A binder for this VOC family protein has to cover a surface of mixed chemistry: β-strands and loops where exposed hydrophobic side chains lie beside acidic and basic ones. The problem is to bury the nonpolar groups while leaving the charged ones with partners or water.

Target sequence: MTAPAPAPAPARVSFAALNIDCTDADALAGFWGKALGRPVSPGKVAGDTAVDTAGPESGPRMIFHTVPEVDTATNGFRPVLVTEYYADELDRLTGLGAKPVDEVSLPELRWTTLTDPAGNEFDLVTLLQV

The starting design is a helical minibinder of 92 residues: MSLEEQFAQELAQALKEVDSPEDMVFAFFNAYQAVRKQNGLDSAEERAELRKIFRKVYKKFARERGLDVSEFEEADDEEDEEERRRRRRRRN

This is the structural model for those sequences.
């Protein structure tokens, strides 16, 4: 057995939520709530249903968004990452091959929607004020 | 219903359960994404238009709740003031 490779530096992002587009959020959240043994609750926005997290070891929240049609080019799964080191982590992710496709930058709110190298969308959100 | 009105509705609903600054950021984020997805706004031009509308809604909300929007207010006020000066010059 070879010596293990050195661990990469800890990433300063957390996988806070998985957003999922679907045509029936209640039904799909019901399935995943049962599959994961986690409670299901109404989402905070219209047409959403959530499978809540029971803590860090149970995984991220799952947020199911009812949409008229799901994009068949993707499965509609979009990770939401959070960070306190937004500028550094945005640079790091783009250096890894992510590409920004939408950026919202306001005094107390920042997030970027990116694609991974395969074209799958995800979001990087900061909780830091300015 | 206009995108501005849709944002206002989604945000009002999302904020009913806000307990922290983190919850507030997610309320805005989720409302933005919900409106975008519900209306199929995916192109660069459509996202740019959505950002403009969202910025307008955020500024109204932030002002009403006493959040610091002075940077946006100063820029908007300068543009509004310049427009008023141009109108006065034409009328005089």
């Amino acid at each position: 057995m070879t010596a293990p490779a050195p661990a990469p530096a800890p990433a300063r992002v957390s996988f806070a939520a998985l957003n999922i587009d679907c045509t029936d959020a209640d039904a799909l959240a019901g399935f995943w709530g049962k599959a994961l043994g986690r409670p299901v609750s109404p989402g905070k926005v219209a047409g959403d249903t959530a499978v809540d997290t029971a803590g860090p070891e149970s995984g991220p929240r799952m947020i199911f968004h009812t949409v008229p049609e799901v994009d068949t080019a993707t499965n509609g799964f979009r990770p939401v990452l959070v960070t306190e080191y937004y500028a550094d982590e945005l640079d790091r992710l783009t250096g890894l091959g992510a590409k920004p496709v939408d950026e919202v930058s306001l005094p107390e709110l920042r997030w970027t929607t990116l694609t991974d190298p395969a074209g799958n969308e995800f979001d990087l959100v900061t909780l830091l004020q300015v | 219903m206009s995108l501005e009105e849709q944002f206002a509705q989604e945000l009002a609903q999302a904020l009913k359960e806000v307990d922290s600054p983190e919850d507030m950021v997610f309320a805005f984020f989720n409302a933005y994404q919900a409106v975008r997805k519900q209306n199929g706004l995916d192109s660069a031009e459509e996202r740019a238009e959505l950002r403009k509308i969202f910025r307008k809604v955020y500024k109204k909300f932030a002002r009403e709740r006493g959040l610091d929007v002075s940077e946006f207010e100063e820029a908007d006020d300068e543009e509004d003031e310049e427009e008023r000066r141009r109108r006065r010059r034409r009328r005089n």

All structures here are models, and every effect on binding comes from a computed interface score rather than an experiment. Each variant is made from the template, the best design so far, and compared with it. Substitutions are always in the binder.

## Variant 1

What does Phe26→Val in helix 2 do?

Prediction: The variant ranks worse. Phe26 rests against target Val82, whereas valine finds no lasting partner, and binder Lys37 also loses its packing against target Arg78. The shorter side chain probably cannot reach the hydrophobic strand surface.

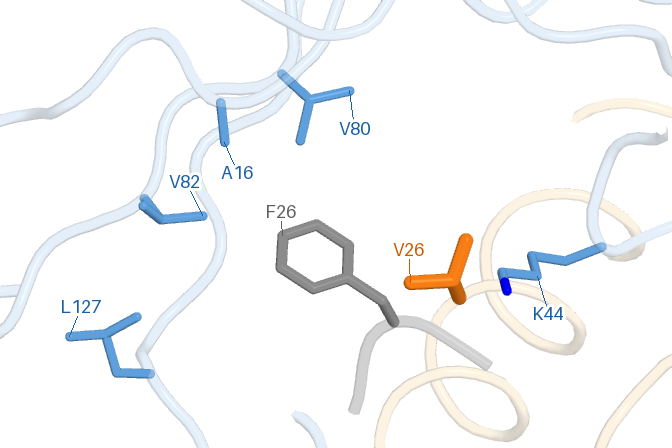
Phe26→Val near target Val80, Val82 and Leu127, with the old side chain gray, the new one orange and target residues blue. These views use one predicted model apiece and draw its polar contacts as dashes; only those that persist from model to model count as bonds in the text.

## Variant 2

What follows from Arg36→Leu in helix 2 with Arg47→Gln in helix 3?

Prediction: The pair is far inferior by the score, and the model cannot place the binder reliably. Arg36 lies near the like charge of target Arg78, while Arg47 forms salt bridges with target Asp102 and Glu121. Removing both arginines may leave that acidic patch poorly compensated, but neither substitution can be blamed alone.

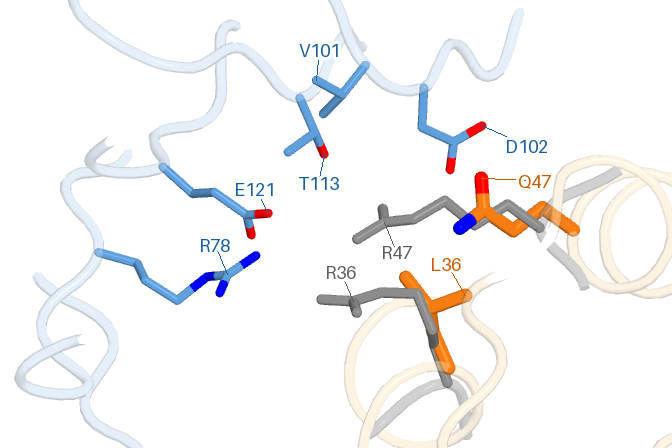
Arg36→Leu and Arg47→Gln with target Arg78, Asp102 and Glu121.

## Variant 3

How do Lys37→His and Arg47→Lys fare?

Prediction: They rank about level with the template, which stays. His37 gives up lysine's salt bridge to target Asp21 but hydrogen-bonds to target Arg78, easing a like-charge encounter. Lys47 trades arginine's salt bridges for a hydrogen bond to the backbone of target Val101. Gains and losses may cancel.

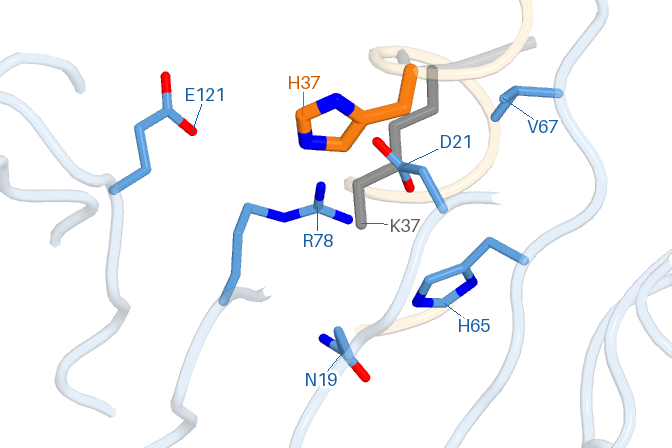
Lys37→His among target Asp21, His65 and Arg78.

## Variant 4

What about Asn30→Asp in helix 2 with Ala75→Asp in helix 4?

Prediction: This variant ranks better and becomes the template. Asn30 only grazes target Val45, whereas Asp30 lies against target Lys44, which binder Phe26 now touches too. An acid plausibly suits that lysine despite nearby target Asp48. Position 75 has no persistent contact in either form, although its contribution is not separated.

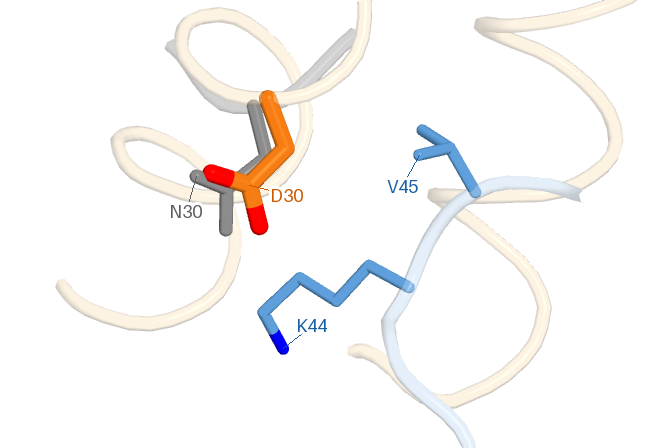
Asn30→Asp beside target Lys44 and Val45.

## Variant 5

What happens with Tyr32→Phe, Gln33→Asn and Lys37→Gln, all in helix 2?

Prediction: The variant ranks far worse, with no dependable binding geometry. In the template, Tyr32 hydrogen-bonds to target Asp102, Gln33 hydrogen-bonds to target Arg78, and Lys37 pairs with target Asp21. The substitutions remove a hydroxyl, shorten an amide and erase a charge, so modest changes may together dismantle a polar network.

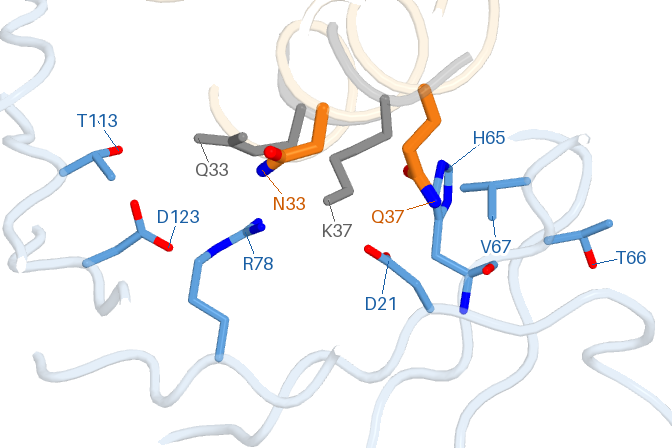
Lys37→Gln and Gln33→Asn, laid onto the earlier pose, near target Asp21, Arg78 and Asp123.

## Variant 6

What does Arg47→Leu do by itself?

Prediction: It is superior by the score and joins the template. Leucine still touches target Asp102 but cannot form arginine's salt bridges. Binder Arg36 and Lys37 now pair with target Glu121 instead, with Arg36 no longer close to target Arg78 and Lys37 leaving target Asp21. A likely reading is that too many cations crowded this patch, and those remaining are better placed.

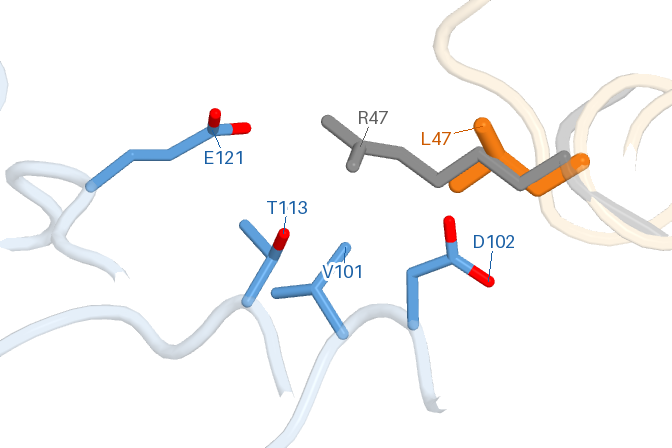
Arg47→Leu with target Asp102 and Glu121.

## Variant 7

How does Ala14→His in helix 1 combine with Arg55→Tyr in helix 3?

Prediction: The combination ranks worse. His14 touches target Lys44 and Val45 but lacks alanine's backbone hydrogen bond to Lys44, and binder Asp23 loses its salt bridge to that lysine. Tyr55 keeps arginine's contact with target Leu106, adds Val104 and hydrogen-bonds to the Ser105 backbone. Disturbance around Lys44 may outweigh these gains.

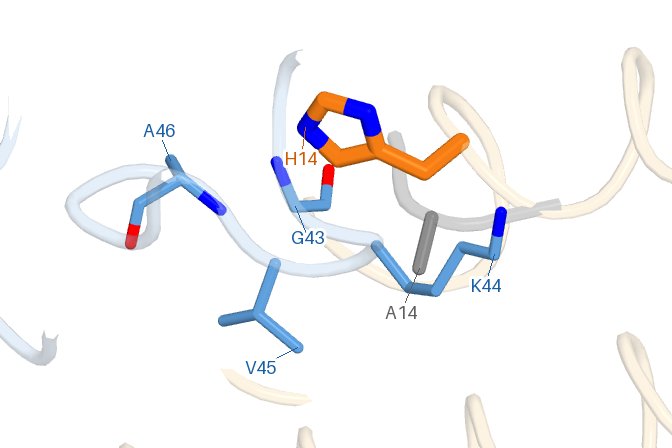
Ala14→His beside target Lys44 and Val45, with the old binder laid onto the new pose.

## Variant 8

Where do Ala8→Arg, Ala14→His and Lys37→His leave the design?

Prediction: The ranking is essentially unchanged, and the template stands. Position 8 stays out of steady contact. His14 again loses the backbone bond to target Lys44, so that loss is not always costly. His37 forfeits the salt bridge to target Glu121 but no longer sets a full positive charge beside target Arg78.

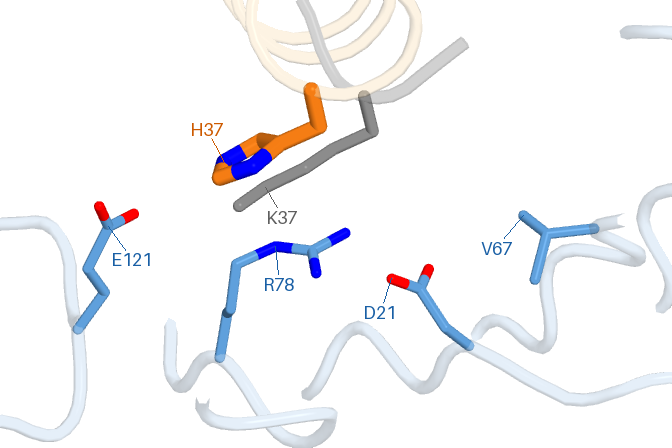
Lys37→His with target Arg78 and Glu121.

## Variant 9

What is the effect of Ala31→Trp, Arg36→Leu and Leu47→Arg?

Prediction: The set is inferior by the score. Trp31 makes fuller contact with target Val45 than alanine does, but binder Glu10 and Ala14 lose their hydrogen bonds to that loop. Arg47 regains its salt bridges to target Asp102 and Glu121, while Leu36 drops the one to Glu121 and merely brushes Asp102. Reversing the favorable change at 47 plausibly contributes.

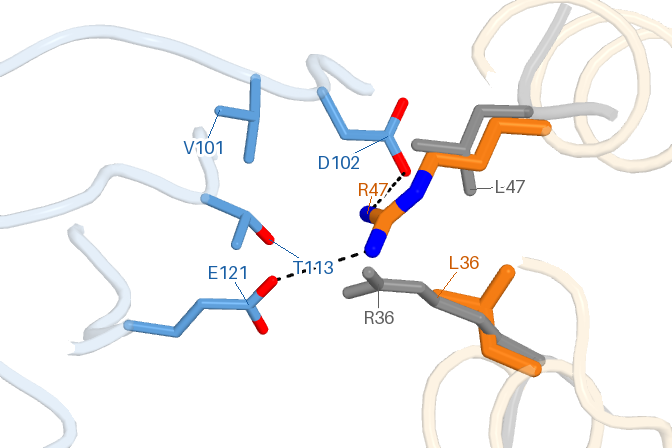
Leu47→Arg and Arg36→Leu near target Asp102 and Glu121.

## Variant 10

How do Met24→Gln, Lys37→His and Phe72→Tyr compare with the template?

Prediction: They score about the same and are not kept. Position 24 has no stable target partner either way. His37 again stays against target Arg78 without pairing with target Glu121. In a binder loop, Tyr72 retains phenylalanine's contact with target Pro107 but loses Leu106.

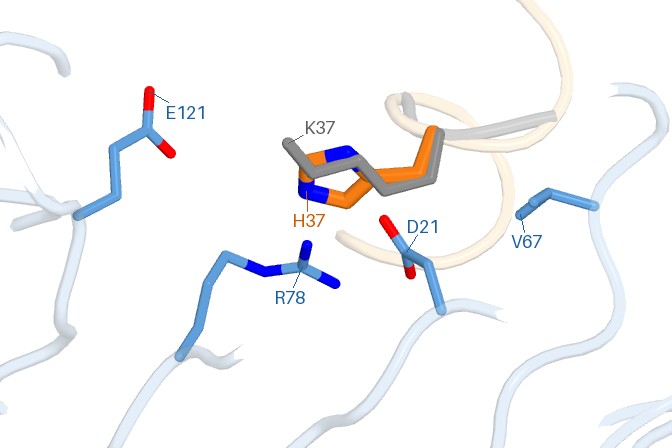
Lys37→His near target Asp21, Arg78 and Glu121.

## Variant 11

And Phe72→Tyr alone?

Prediction: There is no real difference in rank, so phenylalanine stays. Both rings lie against target Leu106 and Pro107. The ring appears to provide the contact, with little to gain from a hydroxyl.

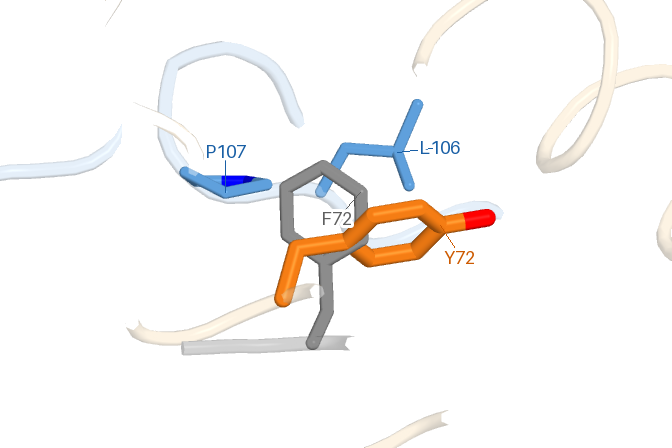
Phe72→Tyr beside target Leu106 and Pro107.

## Variant 12

What comes of Lys37→His with Arg55→Tyr?

Prediction: The pair is comparable by the score, leaving the template in place. His37 exchanges the salt bridge to target Glu121 for a hydrogen bond to target Arg78. Tyr55 keeps the contact with target Leu106 and bonds to the Ser105 backbone. New hydrogen bonds need not improve a ranking.

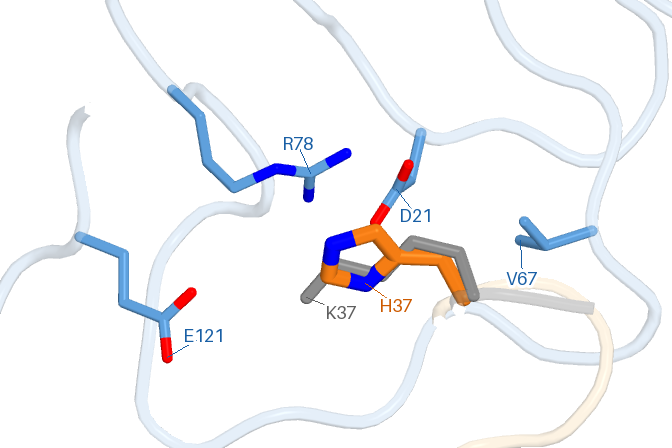
Lys37→His between target Arg78 and Glu121.

## Variant 13

What do Ala31→Arg, Leu47→Phe and Phe54→Asp do together?

Prediction: They rank far worse, and the binder's placement becomes uncertain. In the template, Ala31 skims target Val45, Leu47 touches target Asp102, and Phe54 in helix 3 covers target Val104, Leu106 and Trp111. A carboxylate in that hydrophobic patch would be costly to strip of water, making Asp54 the leading suspect, though it is not tested alone.

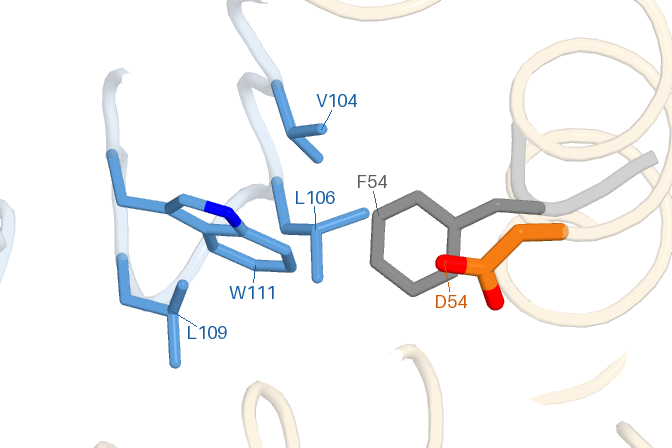
Phe54→Asp with target Val104, Leu106, Leu109 and Trp111.

## Variant 14

How does the design respond to Phe28→Arg in helix 2 with Arg55→Tyr?

Prediction: It is far inferior by the score, and the binder shifts on the target. Phe28 sits against target Leu109 and Trp111, whereas Arg28 bonds to target Ser41 and Asp52. Tyr55 leaves target Leu106 for the Pro42 backbone, and binder Phe26 loses target Val82 and Val125. Since Tyr55 is tolerated in variant 12, the charge at 28 is the likelier cause.

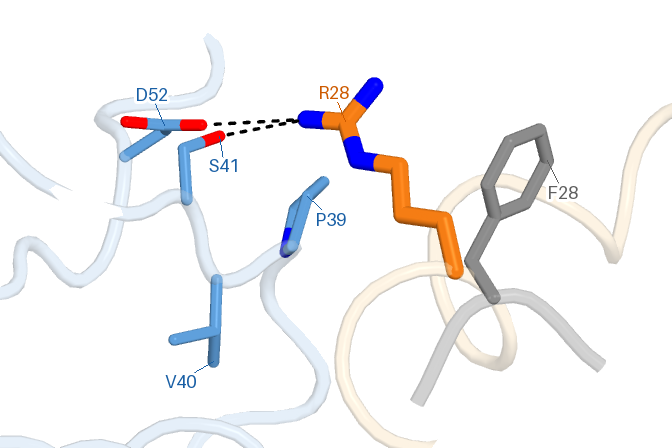
Phe28→Arg near target Ser41 and Asp52, with the old binder laid onto the new pose.

## Variant 15

What results from Arg36→Thr, Lys37→Tyr and Tyr58→Ala?

Prediction: The variant ranks far worse, and no trustworthy arrangement of the complex emerges. It removes the cations that pair with target Glu121, along with the helix 3 ring that covers target Leu106 and Leu109. Either loss, or both, could be responsible.

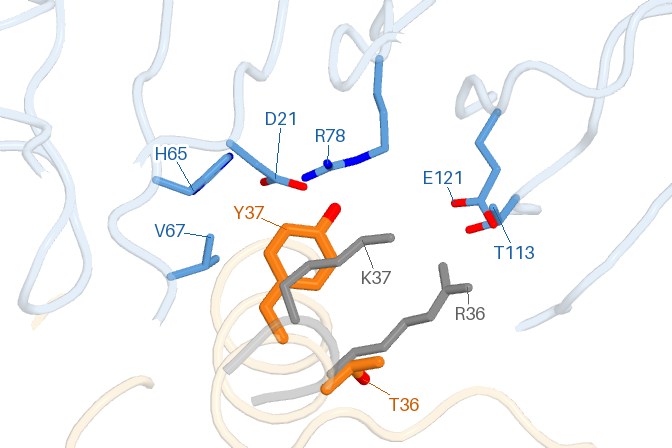
Lys37→Tyr and Arg36→Thr, laid onto the earlier pose, near target Arg78 and Glu121.

## Variant 16

What happens when Val25→Ala and Ala27→Gly in helix 2 accompany Arg55→Tyr?

Prediction: The variant is superior by the score and becomes the template. Ala25 keeps valine's contact with target Leu109 and adds Glu108, while position 27 still only grazes target Lys44. Tyr55 lies across target Val104 and Leu106 and bonds to the Ser105 backbone. Binder Phe26 gains target Leu127, Phe28 moves from target Leu109 and Trp111 to Leu106 and Glu108, and Phe54 leaves target Trp111. Smaller side chains may let helix 2 settle differently, but no single substitution can take the credit.

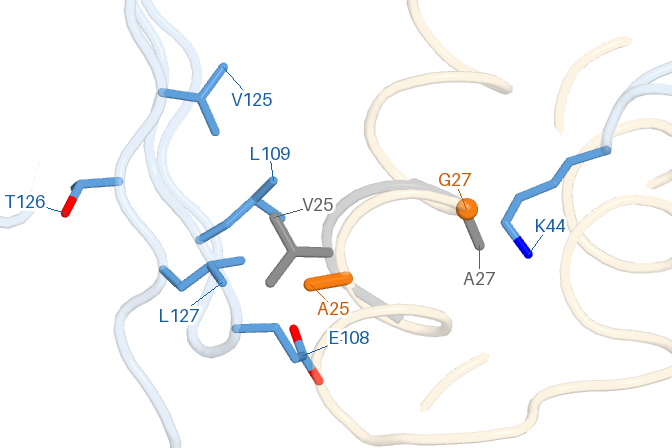
Val25→Ala and Ala27→Gly with target Lys44, Glu108, Leu109 and Leu127.

## The resulting design

The best design is variant 16: MSLEEQFAQELAQALKEVDSPEDMAFGFFDAYQAVRKQNGLDSAEELAELRKIFYKVYKKFARERGLDVSEFEEDDDEEDEEERRRRRRRRN

It carries Val25→Ala, Ala27→Gly, Asn30→Asp, Arg47→Leu, Arg55→Tyr and Ala75→Asp. It ranks far better than the starting design, and its interface is predicted with confidence.

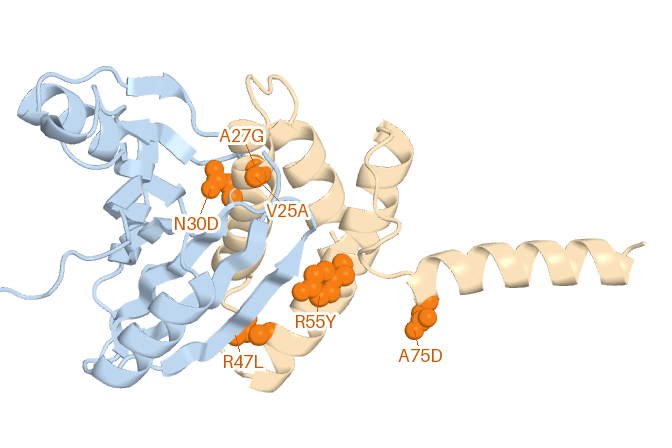
The whole final complex, with the target pale blue, the binder pale orange and side chains that differ from the start as orange spheres.

## What this target wants

The predictions favor aromatic cover for the hydrophobic strands. Binder Phe26 and Phe29 span target Val80, Val82, Trp111, Val125 and Leu127, while rings at binder positions 28, 32, 54, 55, 58 and 72 gather on the stretch from target Val104 to Glu108. Of these, only positions 26 and 72 are tested alone, so support for the rest comes from contacts and combined changes.

Around that core, the models favor matched polar groups: binder Arg36 for target Glu121, Tyr32 and Arg51 for target Asp102, and acids at binder 23 and 30 for target Lys44. Leucine is preferred to arginine at binder 47, lysine and histidine both serve at 37, and the best design has small residues at 25 and 27.

The predictions argue against shrinking Phe26 to valine, placing a charge at 28 or 54, or removing several polar partners at once.